# Side-chain replacements in a nanobody against Lactobacillus prophage NU1

Charged and polar groups give up contact with water when a binder covers them, and the binder has to compensate for that loss. This was the problem posed by the site on NU1, a prophage DNA packaging protein from Lactobacillus, where a basic stretch of helix lay near polar loop and strand residues. All structures and binding effects described here were computed, not measured.

Target sequence, possibly a single domain of the protein: MNIVLSEEMQQELTDSLLHVVEDYLDSLQFESKEKQPFLGRKKAAEWFGVAPTTLDAWVKAGAPVAIVNGSRLYGKEPITQWLADHQITNDVSGK

Starting nanobody, 112 residues: EVQLVESGGGLVQAGGSLRLSCVASGITIDDDTLAWYRQPPGNERDWVATIYGDSTKYADSVKGRFTVSRDNAKNTLYLQMNSLEPEDTATYYCWDEDYMIWGQGTLVTVSS

A model of the two together, with the target as the first chain:
Amino acid sequence: MNIVLSEEMQQELTDSLLHVVEDYLDSLQFESKEKQPFLGRKKAAEWFGVAPTTLDAWVKAGAPVAIVNGSRLYGKEPITQWLADHQITNDVSGK
Amino acid sequence: EVQLVESGGGLVQAGGSLRLSCVASGITIDDDTLAWYRQPPGNERDWVATIYGDSTKYADSVKGRFTVSRDNAKNTLYLQMNSLEPEDTATYYCWDEDYMIWGQGTLVTVSS
């Protein structure tokens, strides 16, 4: 499903995501944010166990990234699904 | 320890200028998307400015008065604030988007 957002809605989405991060920071500023569905570029690279330049290459190759008013937000689930769609296997479904 | 530390806030008369600094430690910010936000007393945190790559963006309320920049050699983000107005009174926070960390904030008070 393709979603196109206005610049104002894109900024509002970014601000909403930052408020979610603030809630976690108020509780535990230095603890992991495992429940966050979207991450910043270097946090996402760390989550997937790759260098930031490797993550950049994935995006160039078609991996999804949300670009909202200049902010780049990396979804754990959408990128995981993209990776699953790019695996090479004889039978991934267990058939 | 990873942290962002803002400084340079204080009391200033309307029409005056301040330069805020945000020094990063424990991380390198030199290719990160960085931003300034501000929280007026009793209000939500509002976006002010972002620097990413060679580009800058500003909220309409600060365009032409505020300039965001960085000095990678000092691992520091700056906000130059000119022509300050009482409506600019807020706690100013720096934000590193790539690492998703906030600074502790620095208070700016603009008096009439």

Numbering ran sequentially along each chain and followed no antibody scheme. The site comprised target R41, K42 and K43 in a helix, S71 and R72 in a strand, and Q36, F38, L39, G40, N69 and G70 in loops. At the start, binder D31, D32 and D98 formed salt bridges with the helix, while Y99 and M100 packed on or beside it. Binder E97 met the strand, and K57 reached the N69 loop.

Each step applied replacements to the working design, the best nanobody up to that point, and was judged against it.

## T33->I

Binder T33, in CDR1, had no persistent contact with the target. With T33->I, the complex was predicted to be less stable.

Isoleucine made no lasting contact either, although backbone hydrogen bonds appeared from binder D30 to target K42 and from binder D98 to target R41. These contacts did not explain the decline. The starting nanobody remained the working design.

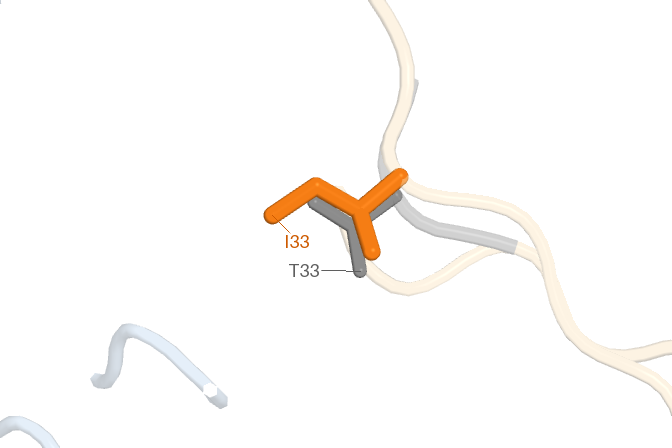
T33->I, with no target residue near enough to draw; close-ups show old side chains in gray, new ones in orange and target residues in blue. Dashes in these pictures mark polar contacts in a single prediction; only those that persist from model to model count as bonds in the text.

## E97->L/Y99->K

In CDR3, binder E97 packed and hydrogen-bonded with target S71 and also bonded to the R72 backbone, while Y99 rested on target K42. Together, E97->L/Y99->K gave a severely compromised predicted affinity.

No reliable binding geometry emerged, and the pair was dropped. Leucine could not supply the side-chain hydrogen bonds, and lysine would have brought positive charge to a positive surface, so either might have been responsible.

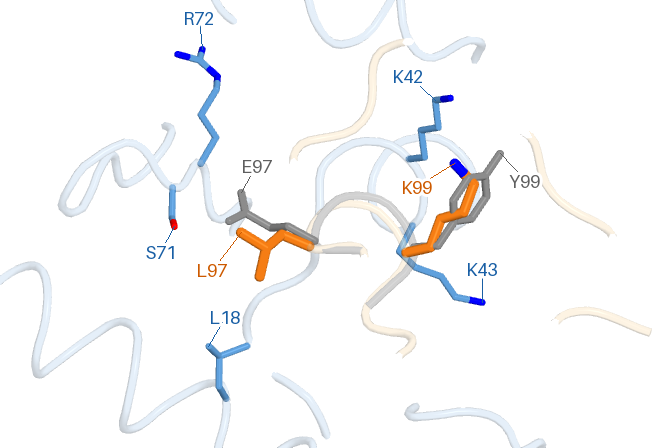
E97->L/Y99->K overlaid on the working design's pose, with target L18, K42, K43, S71 and R72.

## D32->P/D98->P

Binder D32, in CDR1, packed and formed a salt bridge with target K42. Binder D98, in CDR3, lay against target R41 and K42, paired with the charge of R41, and made backbone-to-backbone hydrogen bonds with K42 and K43. Of the working design and the D32->P/D98->P variant, the better predicted binder was by far the working design.

The variant could not be placed with confidence and was discarded. Proline lacks both a charge and a backbone NH, so the pair probably disrupted salt bridges and backbone bonding at once.

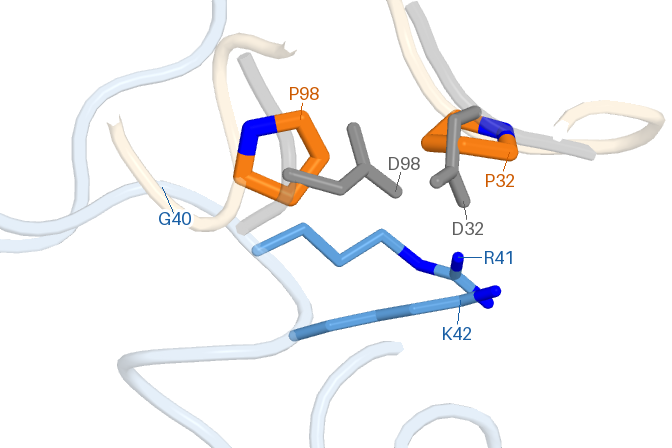
D32->P/D98->P overlaid on the working design's pose, with target G40, R41 and K42.

## Y52->D/K57->D

In CDR2, binder Y52 had no lasting contact, and K57 hydrogen-bonded to target N69. With Y52->D/K57->D, the modelled complex was about as stable as before.

Neither aspartate engaged the target consistently, while binder D98 gained a backbone bond to target R41. The K57 hydrogen bond thus seemed dispensable, and negative charge without a partner seemed to add little. The working design was unchanged.

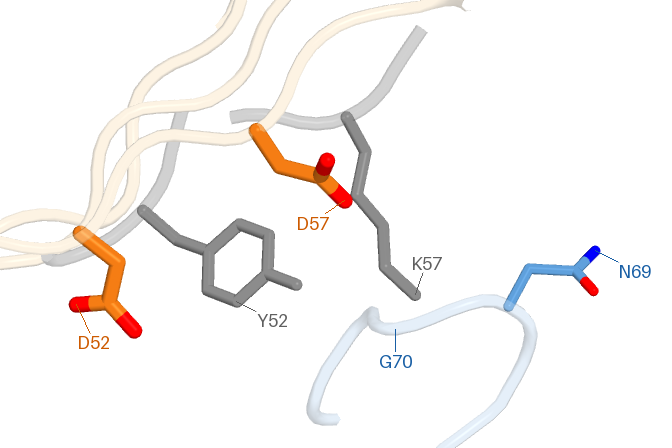
Y52->D/K57->D with target N69 and G70.

## Y52->S/E97->D/Y99->L

Binder Y52 lacked a regular partner, E97 bonded to target S71 and the R72 backbone, and Y99 packed on target K42. Introducing Y52->S/E97->D/Y99->L improved the predicted affinity.

Binder S52 just grazed target R72, and D97 and L99 preserved their predecessors' contacts, but the nanobody shifted. Its framework residue W47 now packed on target N69, and its CDR2 residue T50 bonded to the N69 backbone and lay against G70. Binder D31 lost its salt bridges to target R41 and K42. The smaller side chains may have let the nanobody settle against the N69 loop, though none could be credited alone. All three entered the working design.

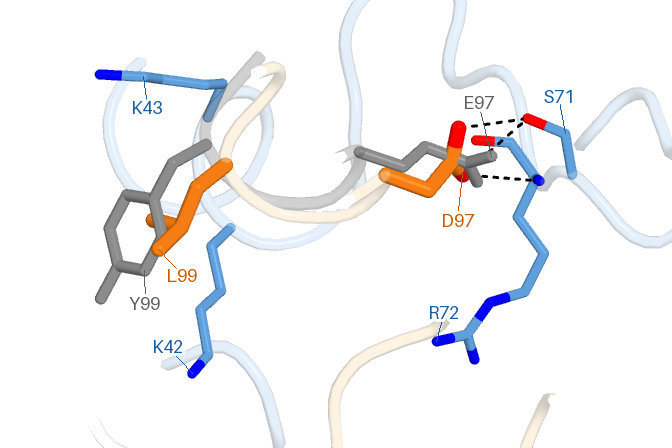
E97->D and Y99->L with target K42, K43, S71 and R72.

## T28->V/D98->N

Binder T28, in CDR1, now had a backbone hydrogen bond with target K42, and D98 still gripped the helix through packing, backbone bonds and its salt bridge to target R41. Between the working design and the T28->V/D98->N variant, the prediction strongly favored the working design.

The variant had no well-defined pose and was set aside. Asparagine removed the charge facing target R41, and valine removed a hydroxyl, but this step could not separate their effects.

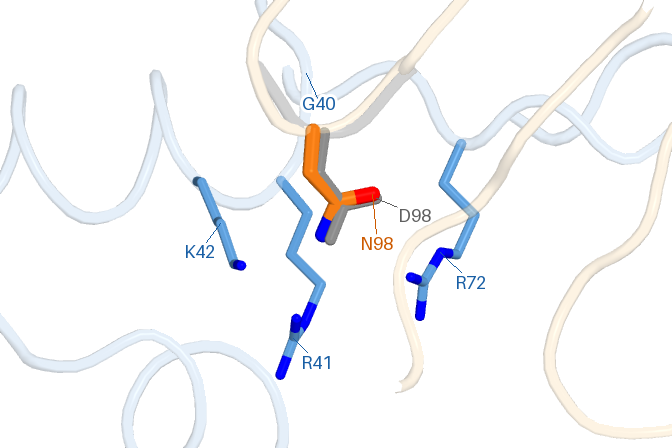
D98->N overlaid on the working design's pose, with target G40, R41, K42 and R72.

## K57->R/D98->G/L99->F

Binder K57 packed on target N69, D98 held the helix by charge and backbone bonds, and L99 packed on target K42. Once the binder acquired K57->R/D98->G/L99->F, the complex was expected to be less stable.

Binder R57 packed on target N69 and bonded to its backbone, G98 made backbone bonds with target R41, K42 and K43, and F99 covered K42 and K43. New hydrogen bonds joined binder D31, Y37 and W95 to target R72, N69 and S71, respectively. However, position 98 lost its salt bridge and packing, binder D97 lost its bond to target S71, and binder M100 left target K43. These losses plausibly outweighed the gains, and the replacements were not retained.

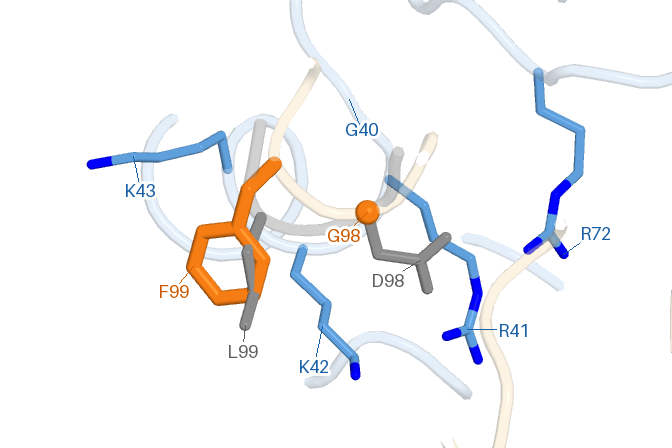
D98->G and L99->F with target G40, R41, K42, K43 and R72.

## L99->V

Binder L99 lay against target K42. On its own, L99->V sharply reduced the predicted affinity.

No dependable pose remained, so leucine stayed. Tyrosine, leucine and phenylalanine had all reached target K42 from this position. Valine, being shorter and branched next to the backbone, may have fallen short of the lysine's hydrocarbon chain or distorted CDR3.

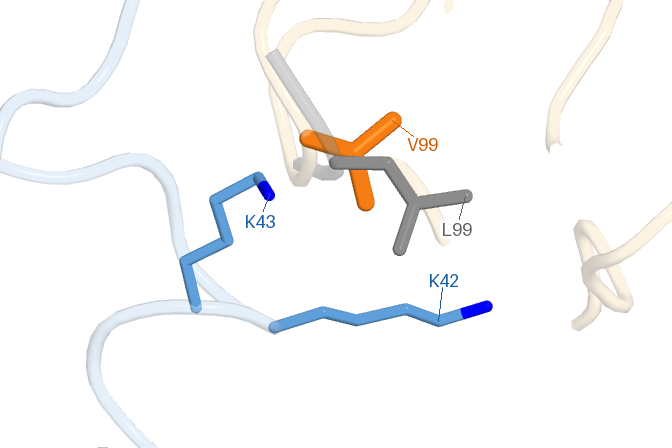
L99->V with target K42 and K43.

## T28->V

Binder T28 touched target K42 through a backbone hydrogen bond. Of the working design and the T28->V variant, the former was the much better predicted binder.

The variant's placement was uncertain, and threonine was kept. A backbone contact did not readily explain this, although the hydroxyl may have supported the shape of CDR1. Because T28->V was so damaging alone, the earlier T28->V/D98->N result could not be blamed on asparagine.

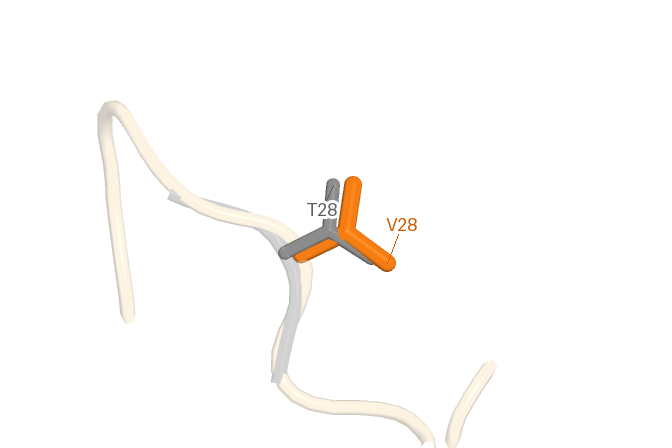
T28->V overlaid on the working design's pose, with no target residue near enough to draw.

## S52->W/D98->E

Binder S52 only brushed target R72, whereas D98 paired with target R41 and bonded to the helix backbone. With S52->W/D98->E, the computed stability of the complex was essentially unchanged.

Binder E98 reproduced the contacts of aspartate, suggesting that the helix accepted an acid of either length. Binder W52 packed on target G70, while D32 stopped packing on target K42. With no net gain, the working design stood.

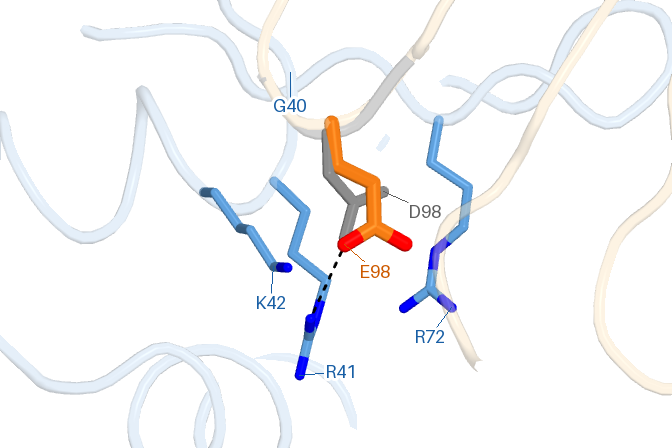
D98->E with target G40, R41, K42 and R72.

## T33->V/D97->E

Binder T33 made slight contact with target G70, and D97 bonded to target S71 and the R72 backbone. Introduced together, T33->V/D97->E greatly weakened the predicted affinity.

No trustworthy pose was found, and neither replacement was kept. Glutamate had served at position 97 in the starting nanobody but might have been too long after the shift. Alternatively, valine was at fault, in line with the decline after the similarly nonpolar T33->I.

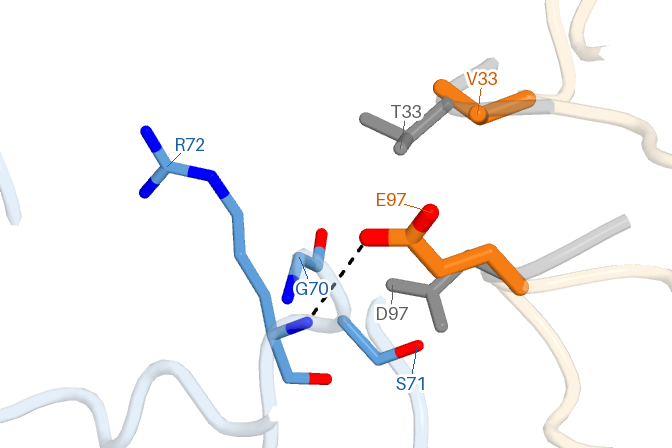
T33->V/D97->E with target G70, S71 and R72.

## T33->K/S52->N/D97->P

Binder T33 and S52 lay at the fringe of target G70 and R72, respectively, and D97 hydrogen-bonded to the target strand. Against the T33->K/S52->N/D97->P variant, the working design was predicted to bind far better.

The variant lacked a credible pose and was rejected. Proline offered no polar side chain to target S71, and lysine added positive charge near a basic site, but the cause was not isolated.

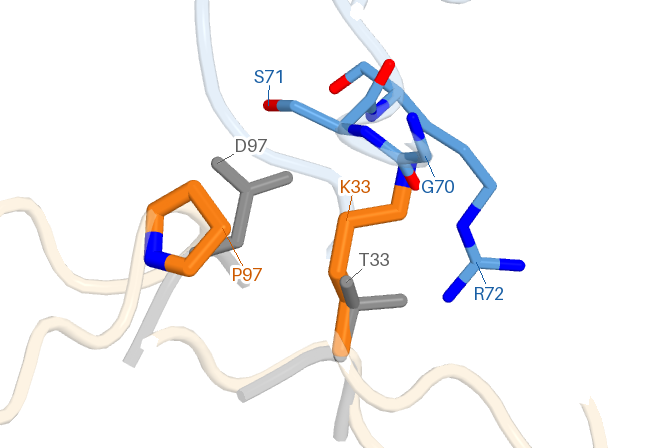
T33->K and D97->P overlaid on the working design's pose, with target G70, S71 and R72.

## G53->Y

Binder G53, in CDR2, had no sustained contact with the target. With G53->Y, the complex was predicted to be more stable.

Tyrosine also made no sustained contact, so the interface offered no direct explanation. Replacing a flexible glycine might have steadied CDR2. Y53 joined the working design.

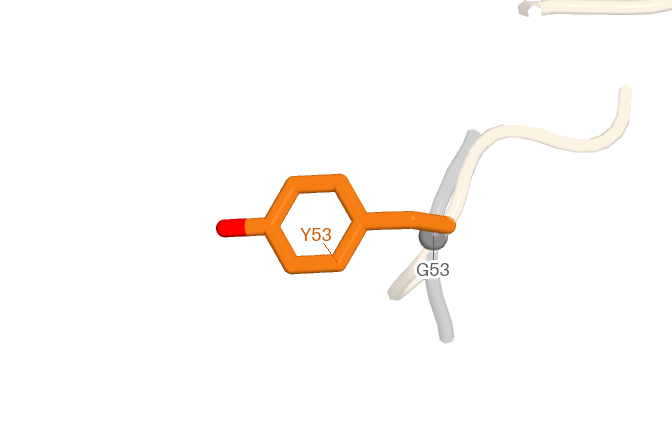
G53->Y, with no target residue near enough to draw.

## K57->L/D97->S

Binder K57 now packed on target G70, while D97 packed and bonded with target S71 and bonded to the R72 backbone. The combination K57->L/D97->S raised the predicted affinity.

Binder L57 packed on target N69, and S97 retained only the hydrogen bond to target S71. A negative charge at position 97 was therefore not required. Leucine may have covered the loop at a lower desolvation cost than lysine, but the individual contributions were unresolved. Both were carried forward.

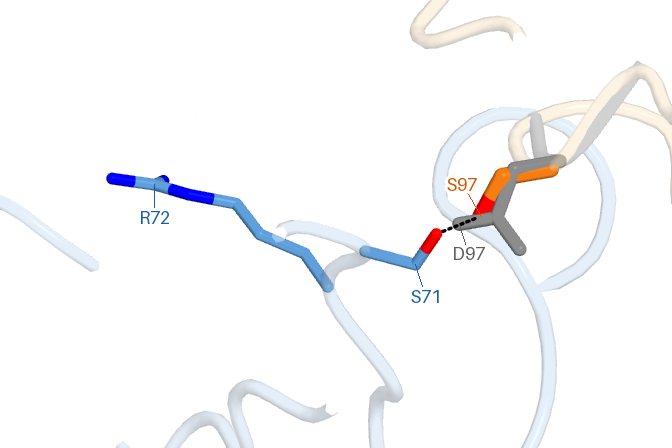
D97->S with target S71 and R72.

## D32->S/D98->I

Binder D32 and D98 formed salt bridges with target K42 and R41, respectively, and both packed on the helix. Of the working design and the D32->S/D98->I variant, the working design was expected to bind much better.

The variant had no convincing pose and was not adopted. As with the proline pair, removing both acids probably left the basic helix without countercharge.

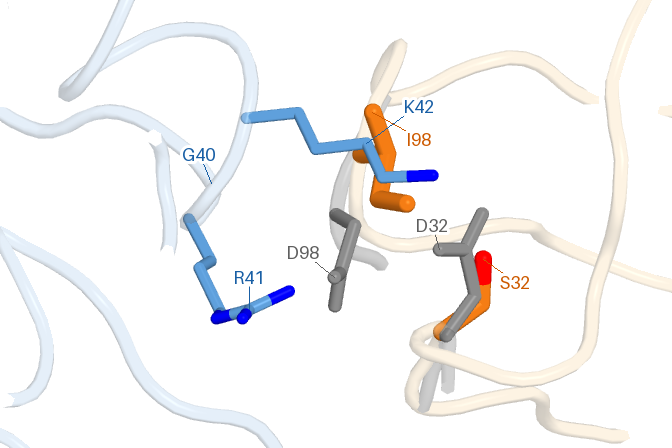
D32->S/D98->I overlaid on the working design's pose, with target G40, R41 and K42.

## D98->K/L99->T

Binder D98 paired with target R41 and bonded to the helix backbone, and L99 packed on target K42. With D98->K/L99->T, the modelled complex was far less stable.

Its geometry could not be established, and the working design was retained. Lysine probably repelled target R41, while threonine shared the short, branched shape of valine, which had fared badly at position 99.

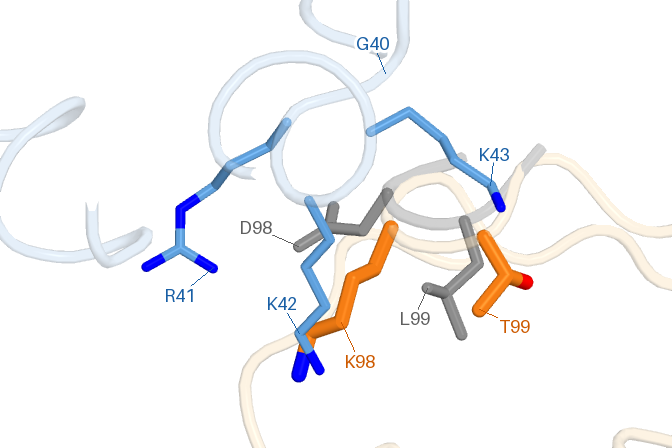
D98->K/L99->T overlaid on the working design's pose, with target G40, R41, K42 and K43.

## The resulting design

The best design overall carried Y52->S/G53->Y/K57->L/E97->S/Y99->L. It was predicted to bind far better than the starting nanobody, and its interface was modelled with confidence.

Final sequence: EVQLVESGGGLVQAGGSLRLSCVASGITIDDDTLAWYRQPPGNERDWVATISYDSTLYADSVKGRFTVSRDNAKNTLYLQMNSLEPEDTATYYCWDSDLMIWGQGTLVTVSS

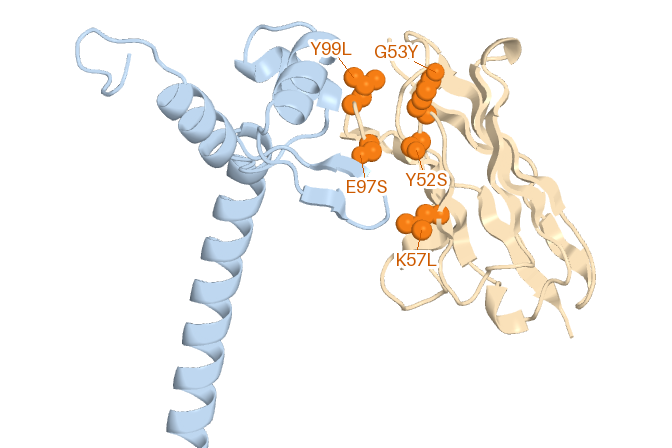
The final complex, with the target in pale blue, the binder in pale orange and side chains that differ from the start as orange spheres.

## What the predictions favored

At the target helix, the predictions favored acids at binder positions 32 and 98, facing K42 and R41. Aspartate or glutamate served at 98, whose backbone also bonded to target K42 and K43. Beside these charges, binder L99 packed on target K42, and binder M100 covered target L39, G40 and K43.

At the target strand, they favored a small hydrogen-bonding side chain at binder position 97, serine or aspartate, directed at S71. The target N69 and G70 loop was held by packing from binder W47 and L57 and by packing and hydrogen bonding from T50. Tyrosine was preferred to glycine at binder position 53, despite making no lasting contact.

The predictions argued against valine at binder positions 28 and 99 and isoleucine at 33, each tested alone. On the weaker evidence of combined replacements, they also disfavored losing the acids at 32 and 98, placing lysine opposite the basic helix, and putting leucine or proline at 97.